# Designing a minibinder against a Bacillus DUF3574 protein

A tyrosine sits partway along a strand of this target, a DUF3574 domain-containing protein from Bacillus. The starting design, a 64-residue minibinder, paired its own strand with that one and laid a helix alongside. All structures and outcomes here were computed: a prediction model judged each design, and no assay was involved.

Target sequence: MELLKGAVKLKEKIEIIVPGTTDAEKAADTSFYVDQALKILSEQFGGATAVKASGAYVSDQIGLIKEDVTKVYAFADKMTPESLAVVLDFADRMKSELSQECIGLEINGAFYLV

Starting binder: GKGEPFHLMFVVSNDAPPADRELFDRNIDAIEDFLERKGKSIRELTPAEKEELRELVRRLREAR

In silico complex, binder last:
């Protein structure tokens, strides 16, 4: 890409889905976790963006849930195991504190339920 | 569960192009229509019916 010569290339993307619900599928103000996600991804990767979104989750235990969610994503030159571990720790805390069955995480186009 | 757990998540940004929103809606409608045709919640599906639903979901993920 000759037109991008001299640009900084950030080849990795990570995105975490902040739920908009708590226990028993009740809508909740989860802005605290959006703020935490922005802070964590910024600290690990140099910046982050939050976007409001619609989510749907289907499982054997819950059925189909539709909710307002927030996508928080960052780009990085390298996804290190240390940075990924920090994000996974955050996802686990959010899962526990919001009583979620899973947290959605996308890395380079691959989607994970953690 | 211990067998074949049924986990699926769809997400579409509020500012996404209309086509992306339409795809999101069609995928959710397809799952809801499946359950309506069976007259069952997901918990009530037989193993064979769960396999049918898994195949539907696989096709939805492949049809971009």
């Amino acid at each position: 890409m000759e037109l991008l010569k001299g640009a900084v290339k950030l080849k990795e993307k990570i995105e975490i889905i902040v739920p908009g619900t708590t226990d028993a599928e009740k809508a909740a103000d989860t802005s605290f976790y959006v703020d935490q996600a922005l802070k964590i991804l910024s600290e690990q990767f140099g910046g982050a963006t939050a976007v409001k979104a619609s989510g749907a989750y289907v499982s054997d235990q819950i059925g189909l849930i539709k909710e307002d969610v927030t996508k928080v994503y960052a780009f990085a030159d390298k996804m290190t195991p240390e940075s990924l571990a920090v994000v996974l720790d955050f996802a686990d805390r959010m899962k526990s504190e919001l009583s979620q069955e899973c947290i959605g995480l996308e890395i380079n186009g691959a989607f994970y339920l953690v | 569960g211990k067998g074949e757990p049924f986990h699926l998540m769809f997400v579409v940004s509020n500012d996404a192009p209309p086509a992306d929103r339409e795809l999101f809606d069609r995928n959710i409608d397809a799952i809801e229509d499946f359950l309506e045709r069976k007259g069952k919640s997901i918990r009530e599906l037989t193993p064979a019916e769960k396999e049918e639903l898994r195949e539907l979901v696989r096709r939805l993920r492949e049809a971009r």

Each round altered the baseline, the best design up to that point. Changes always refer to the binder, and target residues are identified as such.

## The binder's strand and its neighbors

Round 1 combined E4T, at a loop position without steady target contact, with S13D, at a strand serine that hydrogen-bonded to target K71. Predicted binding was essentially unchanged, and the baseline stayed. D13 formed a salt bridge with that lysine and touched target V51, but V11 lost target I17, perhaps offsetting any gain.

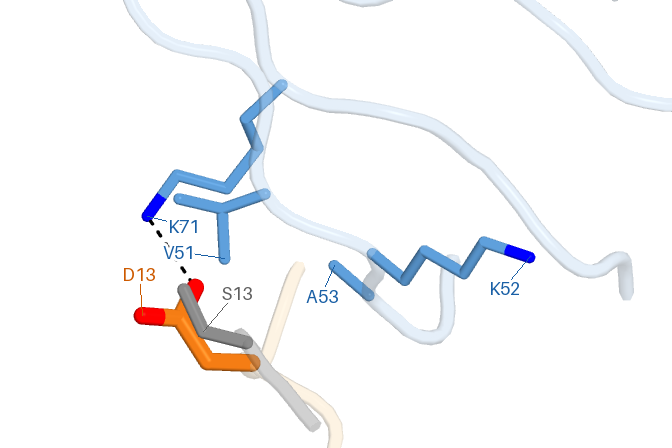
S13D beside target V51 and K71, with the old side chain gray, the new one orange and target residues blue. The close-ups each come from a single predicted structure, whose polar contacts are dashed; the text goes by what most predictions agree on, which may be fewer bonds.

Round 2 made M9I and V12W. M9 had rested against target Y57, G104, F111 and L113, while V12 paired with the backbone of target S54. The variant was less likely to bind, by the model, and was dropped. It had no reliable pose. Branched isoleucine may have lacked methionine's reach, or tryptophan may have been too bulky.

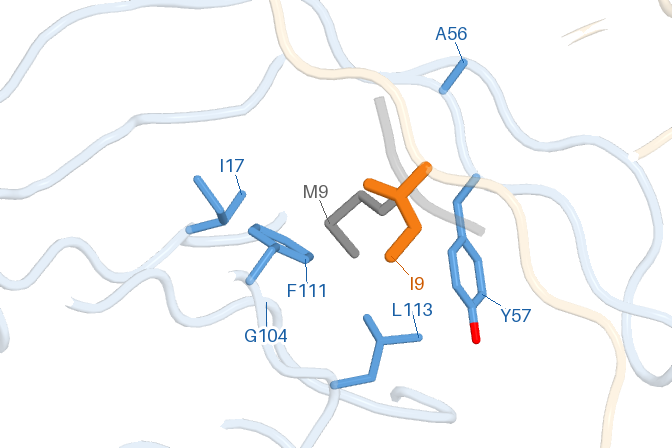
M9I among target Y57, G104, F111 and L113.

Round 3 introduced H7R in the strand and I42R in a loop, replacing residues that lay against target L113 and G63, respectively. The pair was predicted to stabilize the complex and became the baseline. R7 now met target Y57, R42 had no steady partner, and I31 reached target L64. Arginine stacks well on aromatic rings, a plausible source of the gain.

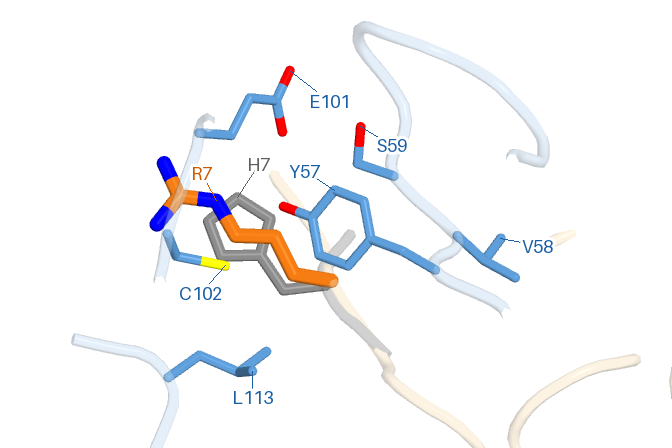
H7R near target Y57, E101 and L113.

Round 4 paired M9G with E32P. M9 had occupied its largely hydrophobic patch, and helical E32 had touched target L64 and formed a salt bridge with target K66. The model found binding much less likely and gave no dependable pose, so both were discarded. Glycine presumably emptied the patch, while proline removed a charge and could have distorted the helix.

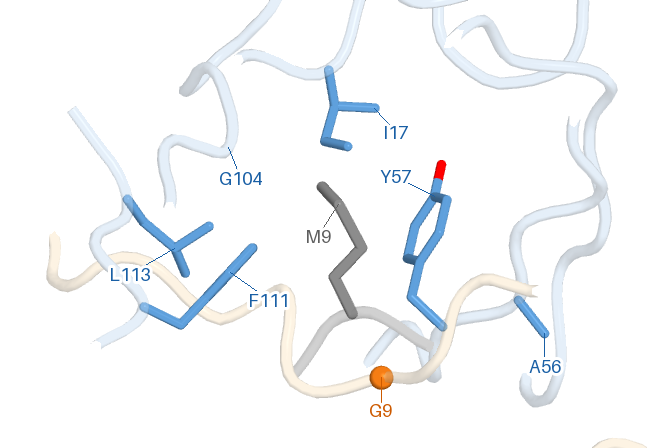
M9G with target I17, Y57, F111 and L113.

Round 5 tried R7E and I31V, whose predecessors contacted target Y57 and L64, respectively. The result was inferior by the score and was not kept. E7 found no steady partner, V31 only grazed target V58, and E32 lost its salt bridge. A negative charge may be unwelcome near target E101.

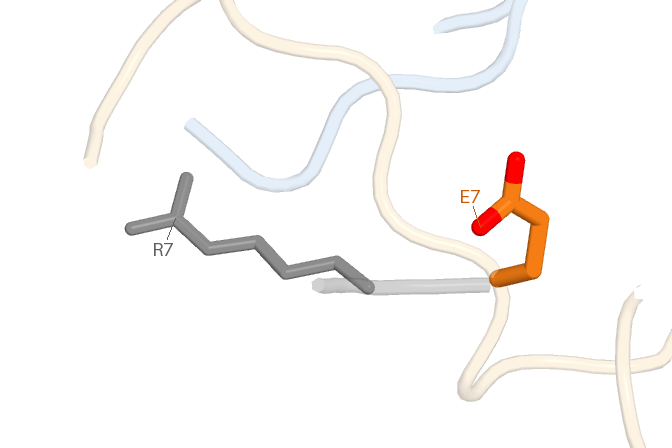
R7E, with the old binder laid onto the new pose and no target residue near enough to draw.

## The loops flanking the strand

Round 6 made F6L and N14H. F6 had lain along target V58, S59 and D60, and N14 against target K52 and A53, each also making a backbone hydrogen bond. Together the changes were predicted to boost binding, and both were adopted. H14 added hydrogen bonds to target A53 and S54, L6 added one to target D60, and K50 formed a salt bridge with that aspartate. Firmer anchoring at both ends of the strand may explain the gain.

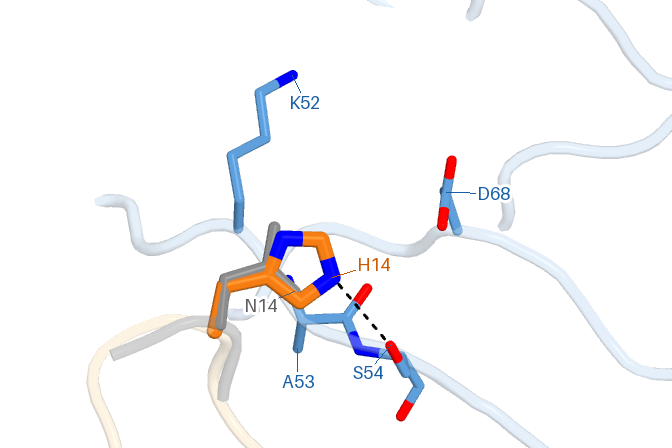
N14H beside target K52, A53 and S54.

## The helices and connecting loop

Round 7 tested F24L and R42E. Helical F24 had covered target S54 and G55, and R42 had come to touch target I62. This variant proved far inferior by the score and was set aside. L24 reached only the serine, and E42 made no steady contact. Glycine leaves a strand's face open, and a flat ring probably covers it better than leucine does.

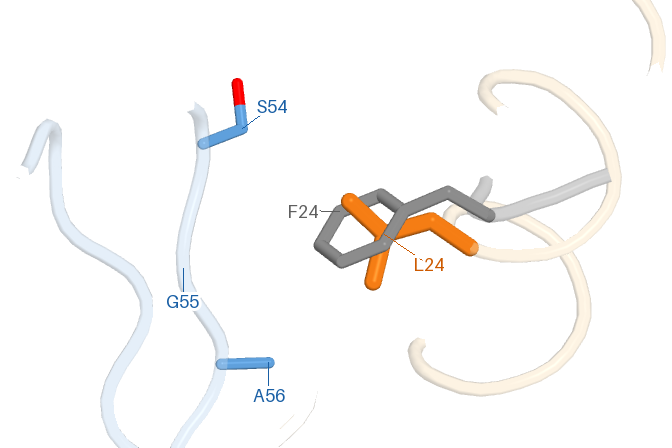
F24L over target S54, G55 and A56.

Round 8 returned to I31V, now with R42V. I31 had only brushed target V58, while R42 rested on target I62. Binding became more likely, by the model, making this the baseline. Both valines met target V58, and V42 also contacted target D60 and G63. Compact hydrophobic groups seemed to fit here. Since I31V also appeared in round 5, its value evidently could not be judged apart from its companion change.

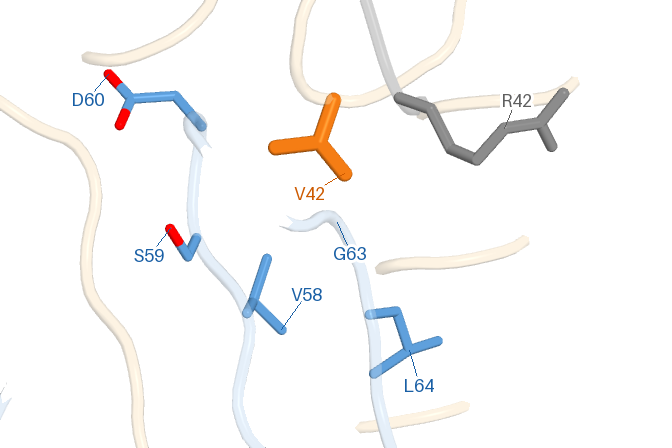
R42V near target V58, D60 and G63, with the old binder laid onto the new pose.

Round 9 brought F10N in the strand and I28M in the first helix, where both original side chains touched target A56. The pair was predicted to destabilize the complex severely and was rejected. M28 reached target L64 and K66 as well as the alanine, but N10 kept only its backbone bond, and L8 and V31 lost their packing against target V58. A small polar residue probably loosened this hydrophobic cluster.

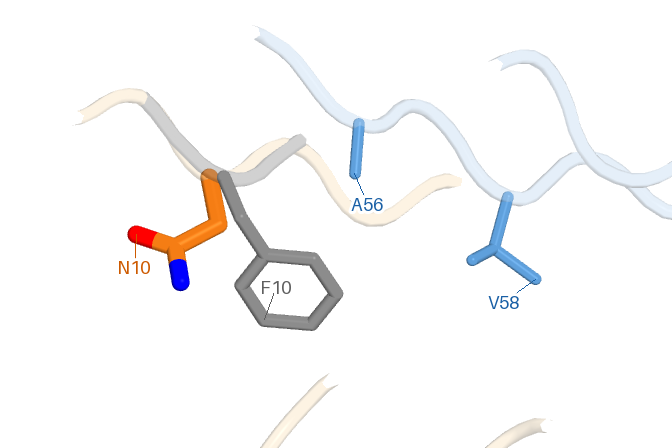
F10N beside target A56 and V58.

## Around target Y57 and D60

Round 10 combined R7Y with F24L. R7 had leaned on target Y57 and by now formed a salt bridge with target E101; F24 had spanned target S54 to A56. Predicted binding diminished sharply, and the baseline stood. No trustworthy pose emerged. Tyrosine could not supply the charge, but F24L, shared with round 7, might alone account for the decline.

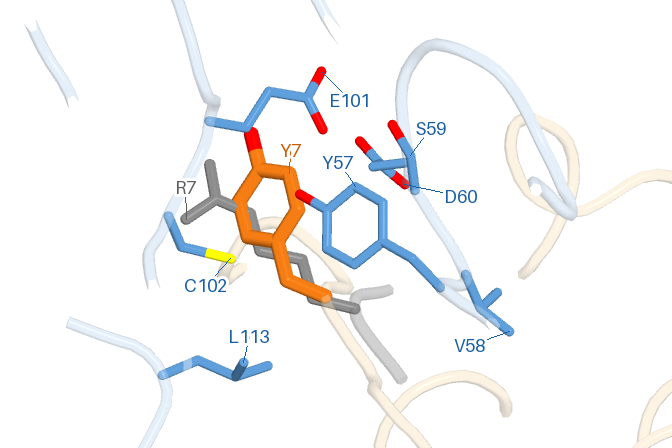
R7Y near target Y57 and E101.

Round 11 made R7F and K50E, replacing that same arginine and a lysine of the second helix that paired with target D60. By the model, this design was far less likely to bind, and it too was discarded. Its placement was uncertain. Both changes removed a positive partner for a target acid, and E50 may have added repulsion.

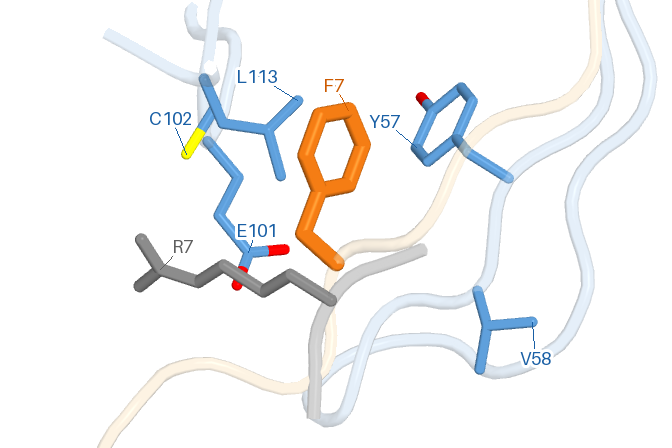
R7F near target Y57 and E101.

## Near target K71

Round 12 tried S13A, at the serine bonded to target K71, with L56I, at a second-helix position lacking steady target contact. The design was superior by the score and became the baseline. A13 only skimmed target V51 to A53 and K71, I56 stayed clear, and I28 gained target K66. The hydrogen bond was apparently dispensable, though the contacts did not clearly explain the gain.

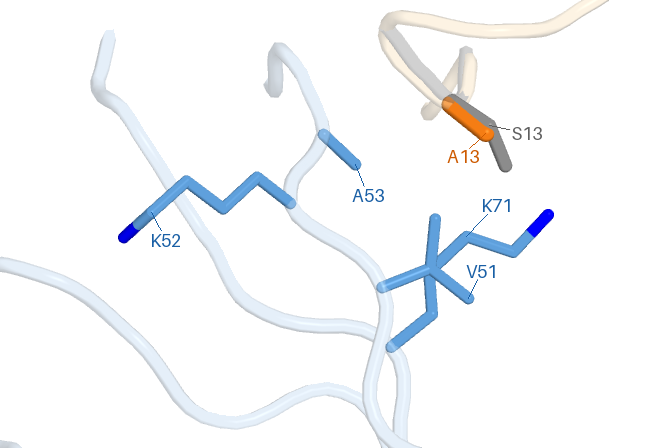
S13A beside target V51, K52, A53 and K71.

Round 13 enlarged two strand residues through V11I and A13V. V11 had nestled against target I17 and K71, whereas A13 made only glancing contacts. These changes were predicted to diminish binding and were not retained. I11 additionally reached target F111, and V13 pressed against target V51, A53 and K71. The extra bulk may have crowded the paired strands.

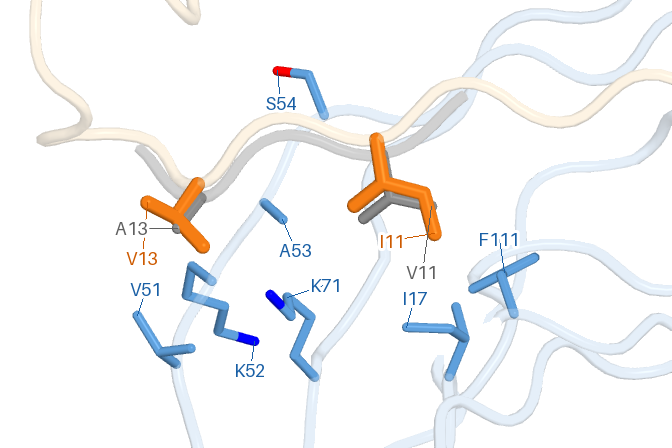
V11I and A13V among target I17, V51, A53, K71 and F111.

## The periphery and the contact with target V58

Round 14 made L23H and P47A, one in each helix, where neither residue steadily touched the target. The model rated the variant more likely to bind, and it became the baseline. Both new residues also stayed off the target, and R43 lost its packing against target Q61. The contacts offered no explanation; an effect on the binder's own fold was possible.

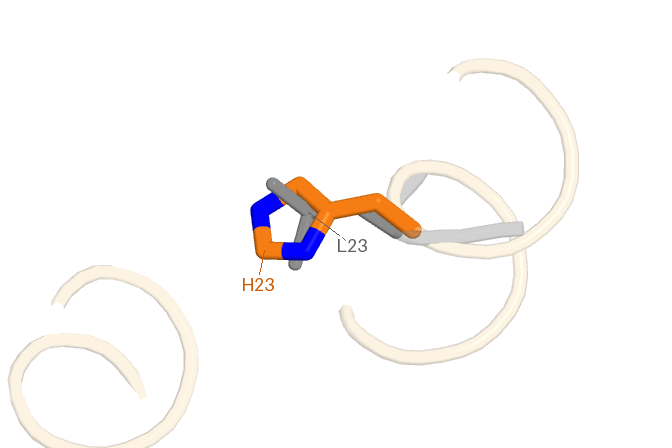
L23H, with no target residue close enough to draw.

Round 15 paired V31A with K50F. V31 had contacted target V58, and K50 had held its salt bridge to target D60. A large destabilization of the complex was predicted, so neither was kept. F50 reached target V58, but A31 lost steady contact and V42 lost target D60. The ring apparently could not make up for the missing charge and valine packing.

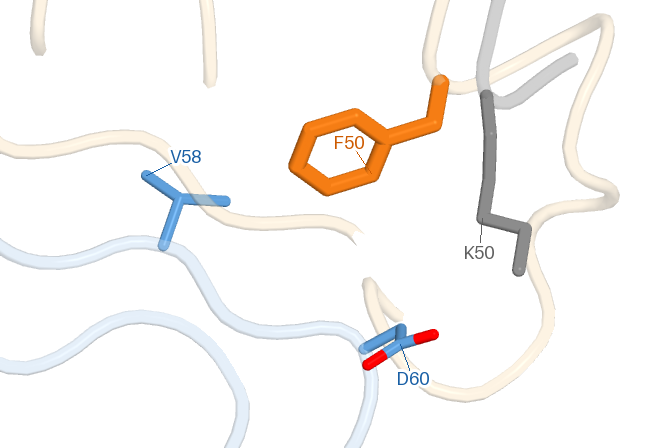
K50F near target V58 and D60.

Round 16 tested E4P, at a loop residue that grazed target D60, and R26A, at a helical residue without steady target contact. The variant was about level by the score, leaving the baseline in place. P4 likewise grazed the aspartate and A26 stayed clear, consistent with both positions being peripheral.

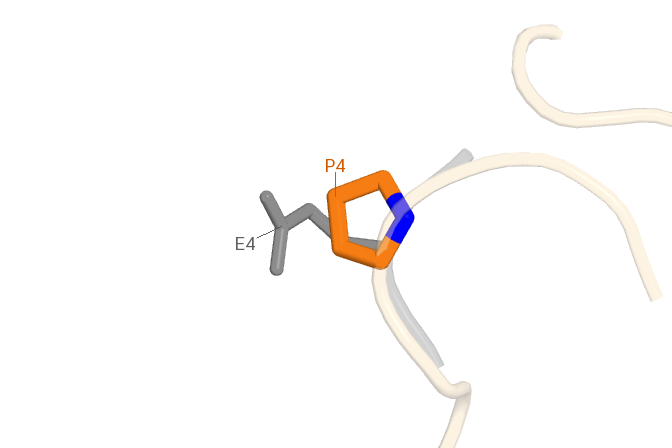
E4P, with no target residue within drawing distance.

## What the target asks of a binder

The best design came from round 14 and carried F6L, H7R, S13A, N14H, L23H, I31V, I42V, P47A and L56I. It was far superior to the start by the score, with a confidently modelled interface.

Final binder: GKGEPLRLMFVVAHDAPPADREHFDRNIDAVEDFLERKGKSVRELTAAEKEELREIVRRLREAR

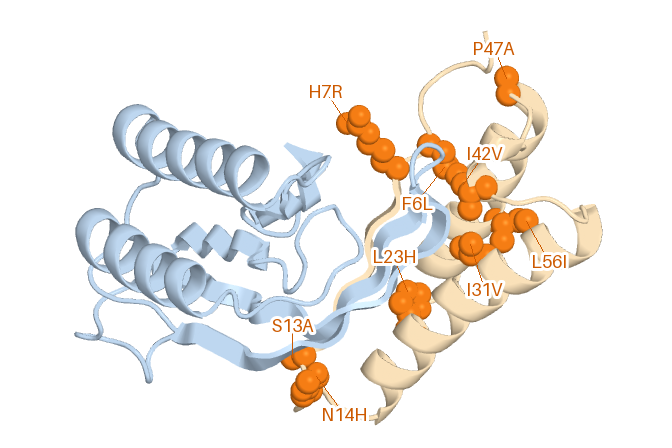
The final complex, with the target pale blue, the binder pale orange and side chains that differ from the start as orange spheres.

Because changes came in pairs, preferences at single positions remain inferences. The predictions favor a binder strand whose residues 6, 8, 10, 12 and 14 bond to the target backbone from D60 to K52. On one face, they favor a long, flexible M9 in the patch beside target Y57, with modest side chains at 11 and 13. On the other, they favor aromatic F10 and F24 over target S54 to A56, and compact valines at 31 and 42 around target V58.

At the edges, the favored design offers H14 to hydrogen-bond with target S54, positive R7 and K50 for target E101 and D60, and negative E32 for target K66. The predictions argue against removing or reversing those charges, shortening M9, replacing the two phenylalanines with smaller residues, or enlarging positions 11 and 13 together.